Scientist: The target is the flagellar basal-body rod protein FlgC from Methylophilaceae.

Target sequence: MDFSYVSAISLAGMDVERARLDVAAINLANVHTTRAAYGGPFKPLKAFGVSTQKFSPAYSAIERSMMSVPDVRIQQSTVLPRFVQEPGHPDANEKGYVAYPGIDTVAEMVNMMTAVRSYEANVVAMNAAKAMAMKALEIGGV

Starting minibinder: SKADEIIENIKTAIAEFVKFAKKLMDEMKDDPGDRDKLMEKFLKGLAKLMKKLKKAEEELAAQ

The two are predicted to dock like this:
């Protein structure tokens, strides 16, 4: 296994988890946004890794998995808004309901903690790959 | 080495943030009336961490 490949996978994982942290922070900052710039309540964002693979049918599923380098994609989630009766609110509809972002604050905080721990795991993997490469140089230099 | 030092700083910053965040989540459970204030502190702490992580990633890439 090539040290450069393990390092690339670990760096890509760090990028994905950092994007997940950025998205979670944006979502929490907009938990009360009933009128976004595009109109209507803020639509929560979602970040995930997308595999961009250069495949030939000759590669096995395992080889294709090992050759993939994650790319980061951010898109609006399909989570439905929460409707709260507030007839005096400037964004209330004809029935007196305001649409709020469908954000579960505690769930977002838990997801951020998971993303932070996943980021740390990628850092540890990067350090281990570096240590293995340094040991290979020591053996090779003898 | 420089890379080892950068990685150790990342691990320390993450450990400090995790400890801080767990304290805030416990406080939110004990005092729901302060939830908005505690959420603001959490987001500020996260922003500080993310700034450190971005800087550390740039330094690692230069190694």
């Amino acid at each position: 296994m090539d040290f450069s490949y393990v390092s690339a996978i670990s760096l890509a994982g760090m990028d994905v988890e950092r994007a997940r942290l950025d998205v979670a922070a944006i979502n929490l900052a907009n938990v009360h946004t009933t009128r976004a710039a595009y109109g209507g309540p803020f639509k929560p964002l979602k970040a995930f890794g997308v595999s961009t693979q250069k495949f030939s049918p000759a590669y096995s599923a395992i080889e294709r998995s090992m050759m993939s380098v994650p790319d980061v994609r951010i898109q609006q989630s399909t989570v439905l808004p929460r409707f709260v009766q507030e007839p005096g609110h400037p964004d209330a509809n004809e029935k007196g309901y305001v649409a709020y972002p469908g954000i579960d604050t505690v769930a977002e905080m838990v997801n951020m903690m998971t993303a932070v721990r996943s980021y740390e795991a990628n850092v540890v993997a990067m350090n281990a790959a570096k240590a293995m490469a340094m040991k290979a140089l020591e053996i090779g230099g003898v | 080495s420089k890379a080892d030092e950068i990685i150790e700083n990342i691990k320390t910053a993450i450990a400090e943030f995790v400890k801080f965040a767990k304290k805030l989540m416990d406080e939110m459970k004990d005092d729901p009336g302060d939830r908005d204030k505690l959420m603001e502190k959490f987001l500020k702490g996260l922003a500080k961490l993310m700034k450190k992580l971005k800087k550390a990633e740039e330094e690692l890439a230069a190694q």

Colleague: All the structures and binding effects here come from computation, not measurement.

Scientist: How would alanine 3 to valine, with leucine 43 to valine, change the binder's engagement with the target?

Colleague: Predicted engagement is about the same, so we keep the starting design. In the binder's first helix, Val3 rests against target Lys130 as alanine does. In its second, the shorter Val43 keeps target Leu28 but loses Ala25, while binder Leu46 gains target Leu21, which may compensate.

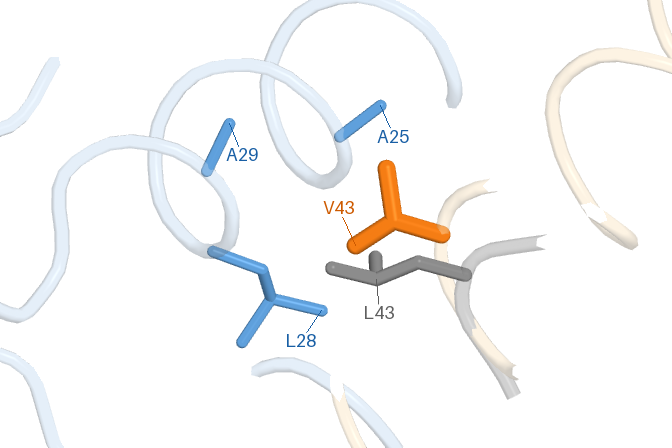
Leucine 43 to valine near target Ala25, Leu28 and Ala29, with the old side chain gray, the new one orange and target residues blue. Dashes in these pictures mark polar contacts in a single prediction; the text follows the consensus of the predictions, so the two can differ.

Scientist: What's the likely effect of isoleucine 7 to leucine?

Colleague: Likely a gain in binding, and this mutant becomes the running best. Isoleucine in the first helix contacts target Val123 and Asn127; leucine keeps both and adds Met126. Branching farther from the backbone may help it reach that nonpolar side chain. Binder Leu60 also picks up target Leu11.

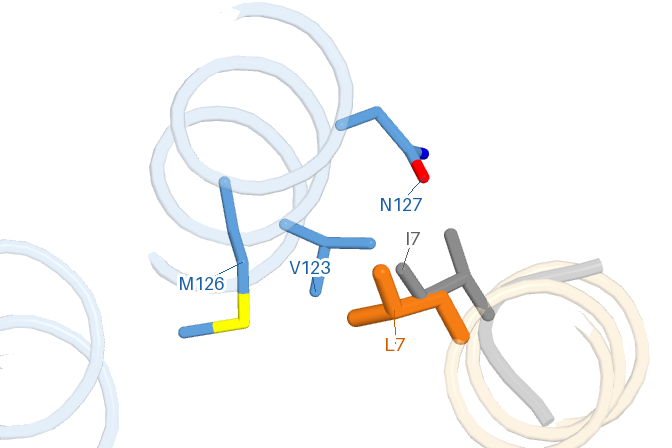
Isoleucine 7 to leucine, with target Val123, Met126 and Asn127.

Scientist: What consequence does alanine 3 to asparagine have for binding?

Colleague: Predicted binding becomes weaker, so we drop it. Both residues only graze target Lys130, and the contacts don't explain the loss. Asparagine is less favorable than alanine within a helix, which could contribute.

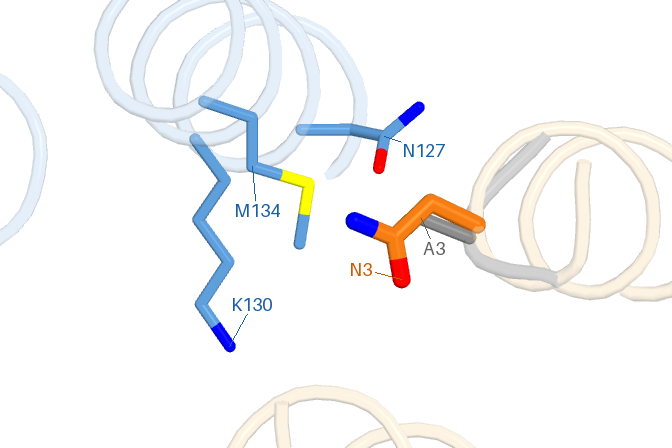
Alanine 3 to asparagine near target Asn127, Lys130 and Met134, with the old binder overlaid on the new pose.

Scientist: Does leucine 53 to histidine compromise binding relative to the running best?

Colleague: Yes, severely, in the prediction. Leu53, in the binder's second helix, lies against target Tyr119. The mutant has no reliably modelled position on the target, so I can't describe its contacts. A polar ring may be a poor replacement for leucine's hydrophobic surface. Leu53 stays.

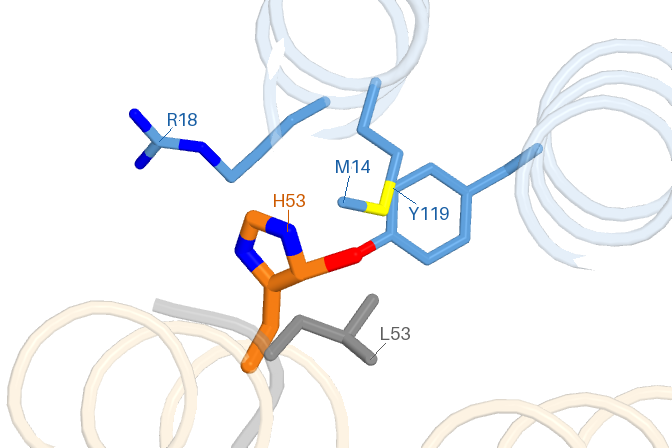
Leucine 53 to histidine, with target Met14, Arg18 and Tyr119.

Scientist: Does methionine 50 to isoleucine, with alanine 61 to arginine, do anything to binding?

Colleague: Yes, the pair is predicted to strengthen it, and both carry forward. Ile50 retains methionine's contacts with target Leu21 and Asp22 and adds Arg18. Near the end of the same helix, Arg61 settles against target Leu11, which alanine only brushes, perhaps using its long hydrocarbon stem. I can't divide the credit between them.

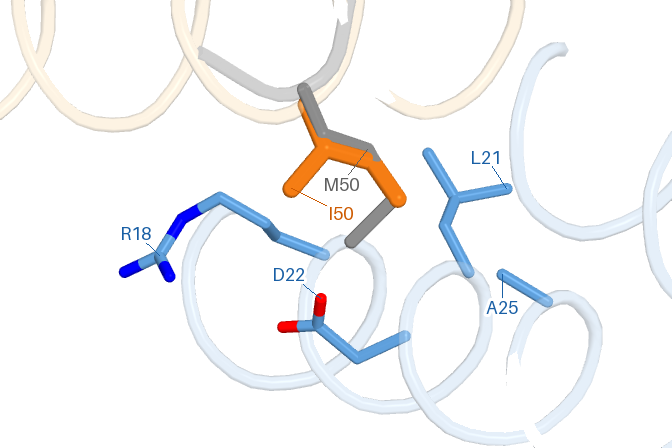
Methionine 50 to isoleucine, with target Arg18, Leu21, Asp22 and Ala25.

Scientist: Could leucine 7 to phenylalanine, with alanine 21 to aspartate, boost affinity?

Colleague: No, they likely reduce it sharply, and neither is kept. Phe7 meets the same target residues as leucine, and Asp21, like alanine, hardly reaches target Met113. Elsewhere the first helix shifts its contacts, with binder Asp4 losing target Lys130 and binder Val18 losing target Met113. The bulky ring, the charge near a nonpolar patch, or both could be responsible.

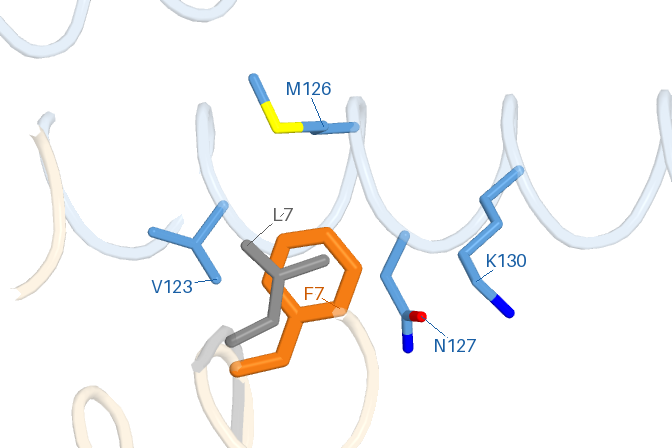
Leucine 7 to phenylalanine, with target Val123, Met126, Asn127 and Lys130.

Scientist: How would leucine 43 to phenylalanine change engagement?

Colleague: It weakens modelled engagement, so leucine stays. In the running best, Leu43 sits against target Ala25, Leu28 and Ala29. Phenylalanine keeps the alanines but loses Leu28, and binder Phe17 loses target Met112. The flat ring seems to fit this surface less well.

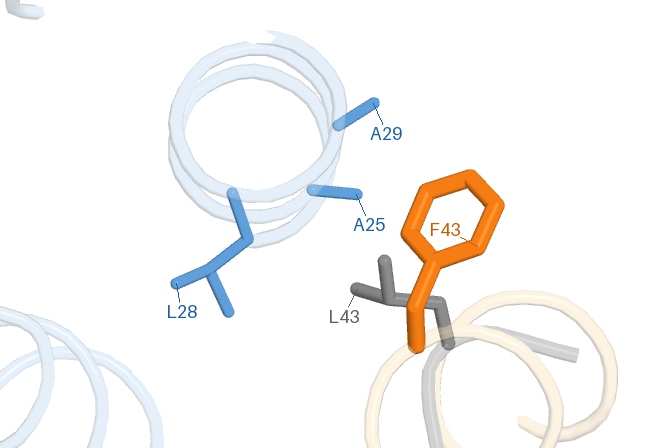
Leucine 43 to phenylalanine, with target Ala25, Leu28 and Ala29.

Scientist: What's the likely effect of aspartate 4 to asparagine together with isoleucine 10 to asparagine?

Colleague: Likely a large loss in binding, so both are discarded. Asp4 lies against target Lys130, whereas uncharged Asn4 only skims it and Asn127. Ile10 presses on target Tyr119, and Asn10 hydrogen-bonds to it instead. That bond apparently can't offset the lost charge and hydrophobic surface, though either substitution could dominate.

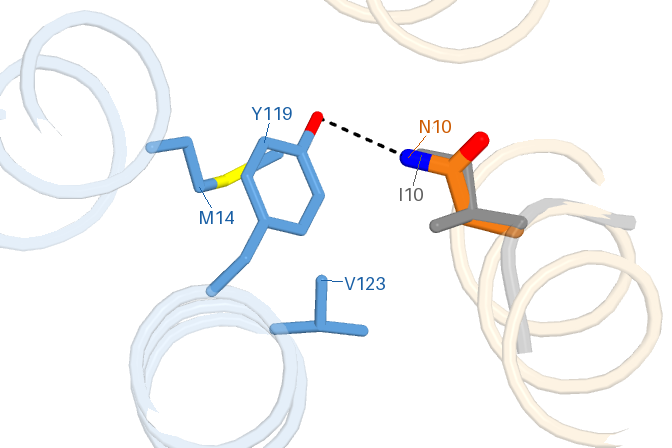
Isoleucine 10 to asparagine, with target Met14, Tyr119 and Val123.

Scientist: What does serine 1 to aspartate mean for binding?

Colleague: Binding is expected to become stronger, and this is the new running best. At the binder's tip, both residues make only marginal contact with target Lys130, so the contacts offer little explanation. A negative charge might attract that lysine from a distance or stabilize the start of the helix.

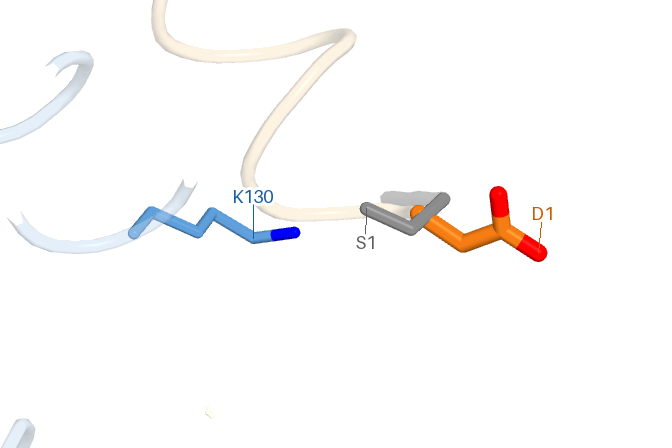
Serine 1 to aspartate, with target Lys130.

Scientist: Does alanine 3 to isoleucine, with alanine 47 to arginine, compromise binding?

Colleague: No, it's a predicted improvement, and both join the running best. Where alanine grazes target Lys130, Ile3 packs against it and target Phe3, a plausible hydrophobic gain. In the second helix, Ala47 has no consistent contact, and Arg47 just brushes target Ala25 and Ala29. Binder Leu60 also gains target Met126. Neither substitution is tested alone, so the credit belongs to the pair.

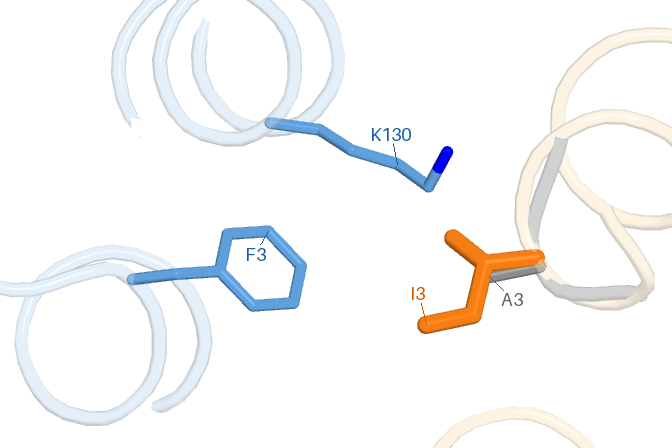
Alanine 3 to isoleucine, with target Phe3 and Lys130.

Scientist: Does isoleucine 50 to serine do anything to binding at all?

Colleague: Not really, it's computed to be about neutral, and Ile50 stays. Serine gives up packing against target Arg18, Leu21 and Asp22 but hydrogen-bonds to Asp22, while binder Leu46 takes up target Leu21. This partly charged site seems to accept either kind of interaction.

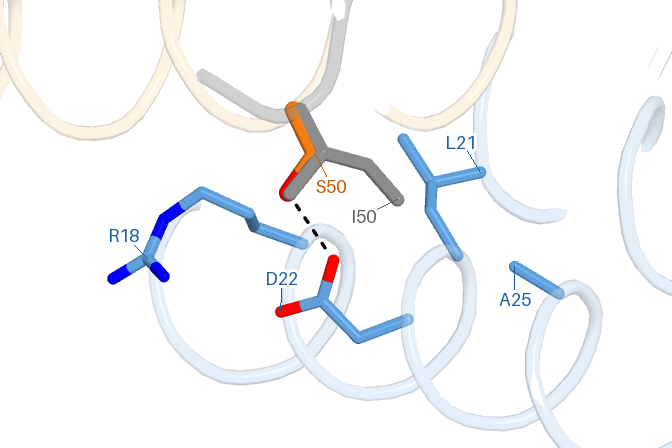
Isoleucine 50 to serine, with target Arg18, Leu21, Asp22 and Ala25.

Scientist: Could isoleucine 50 to phenylalanine boost affinity?

Colleague: No, it likely lowers it greatly, so we leave it behind. The ring keeps target Leu21 and Asp22 but loses Arg18, and binder Phe17 again loses target Met112. Serine also loses Arg18 without apparent harm, so excess bulk is the more plausible cause.

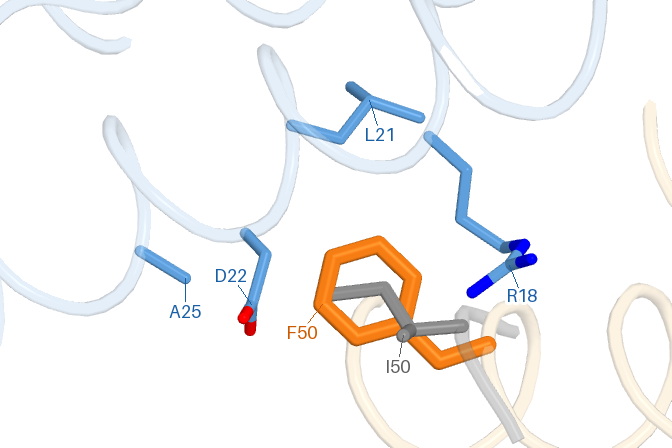
Isoleucine 50 to phenylalanine, with target Arg18, Leu21, Asp22 and Ala25.

Scientist: How would methionine 39 to leucine, with phenylalanine 42 to tryptophan, change engagement?

Colleague: The pair weakens predicted engagement and isn't kept. Early in the second helix, Leu39 still touches target Leu28 but trades Met109 for Thr105. Trp42 retains phenylalanine's contacts with target Met109 and Met112 and adds Leu28. The larger ring may crowd this nonpolar patch, or methionine's reach may be missed.

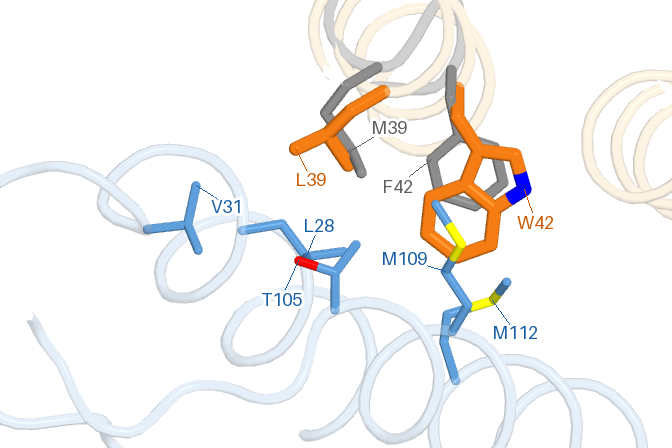
Phenylalanine 42 to tryptophan and methionine 39 to leucine, with target Leu28, Val31, Thr105, Met109 and Met112.

Scientist: What's the likely effect of leucine 43 to methionine?

Colleague: Likely a loss in binding, so Leu43 remains. Methionine covers the same target Ala25, Leu28 and Ala29, but binder Met39 loses target Leu28. With phenylalanine also worse and valine tolerated in a double mutant, I infer that a compact, branched side chain suits this spot.

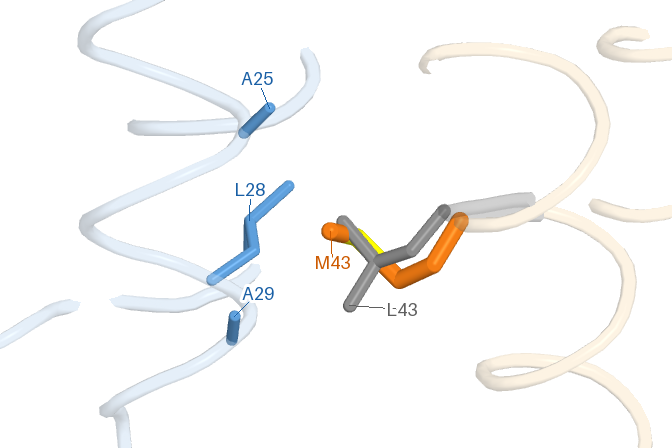
Leucine 43 to methionine, with target Ala25, Leu28 and Ala29.

Scientist: What consequence does isoleucine 10 to valine have?

Colleague: Essentially none; predicted binding is level, and we keep Ile10. Valine still lies against target Tyr119, suggesting that a slightly smaller hydrophobic side chain is enough.

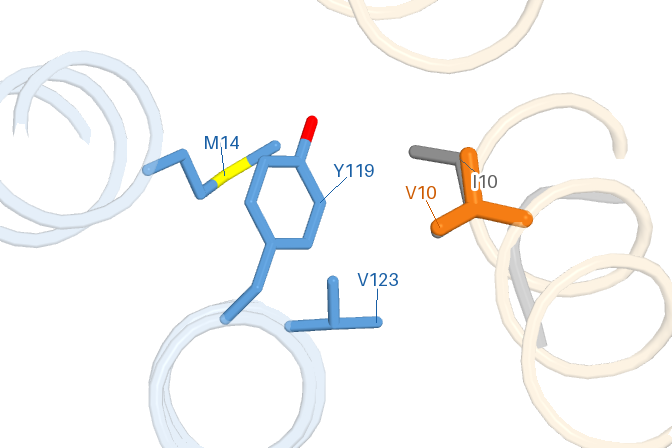
Isoleucine 10 to valine, with target Met14, Tyr119 and Val123.

Scientist: Does glutamate 57 to leucine compromise binding relative to the running best?

Colleague: Yes, the predicted loss is large. Glu57, in the second helix, forms a salt bridge with target Arg18 and a hydrogen bond with Tyr119, despite the like charge of nearby Asp15. Leucine packs against target Met14, Asp15 and Arg18 but can form neither bond, and binder Arg61 loses target Leu11. A new salt bridge from binder Lys54 to target Asp22 apparently doesn't make up for that. Glu57 stays.

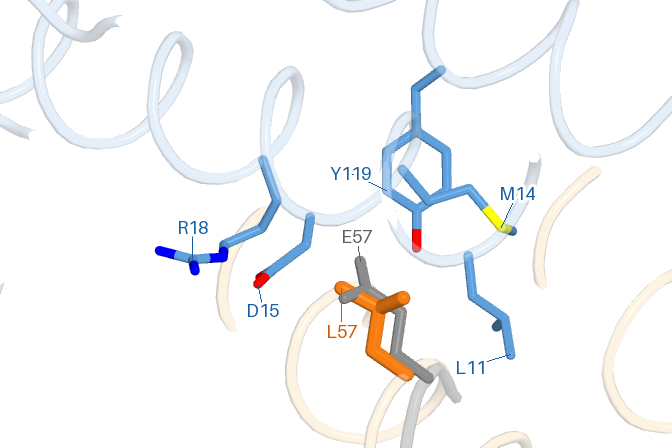
Glutamate 57 to leucine, with target Leu11, Met14, Asp15, Arg18 and Tyr119.

Scientist: Which design comes out best overall?

Colleague: The one carrying Asp1, Ile3, Leu7, Arg47, Ile50 and Arg61. It has a confidently modelled interface and is predicted to bind far better than the start.

Final sequence: DKIDEILENIKTAIAEFVKFAKKLMDEMKDDPGDRDKLMEKFLKGLRKLIKKLKKAEEELRAQ

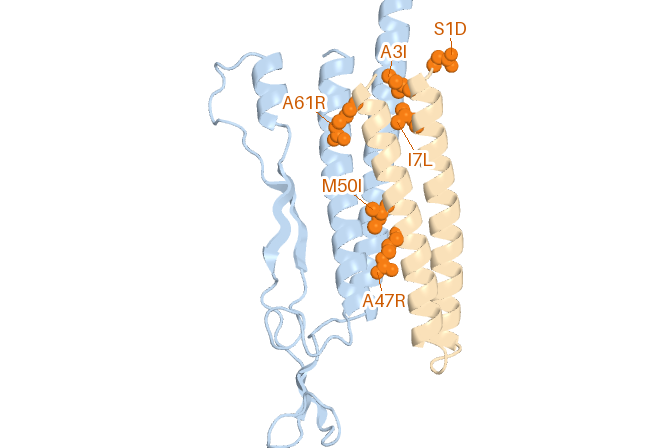
The final complex, with the target pale blue, the binder pale orange and side chains that differ from the start as orange spheres.

Scientist: So what does this target want from a binder?

Colleague: The predictions favor a well-fitted hydrophobic face across both helices. Binder Leu7 covers target Val123 and Met126, Leu43 covers Ala25, Leu28 and Ala29, and Leu53 and an isoleucine or valine at binder position 10 meet Tyr119. Binder Phe17, Met39 and Phe42 pack around target Met109 and Met112.

They also favor specific acidic residues: binder Glu57 for target Arg18 and Tyr119, and binder Asp1 and Asp4 near target Lys130. Binder position 50 takes isoleucine or serine. Support for Asp4, Ile3, Arg47 and Arg61 is less direct, since each changes only in a pair.

They disfavor phenylalanine at binder positions 43 and 50, methionine at 43, asparagine at 3, histidine at 53 and loss of the carboxylate at 57. Larger rings at 7 and 42 and asparagine at 10 are also suspect, though each appears only alongside another substitution.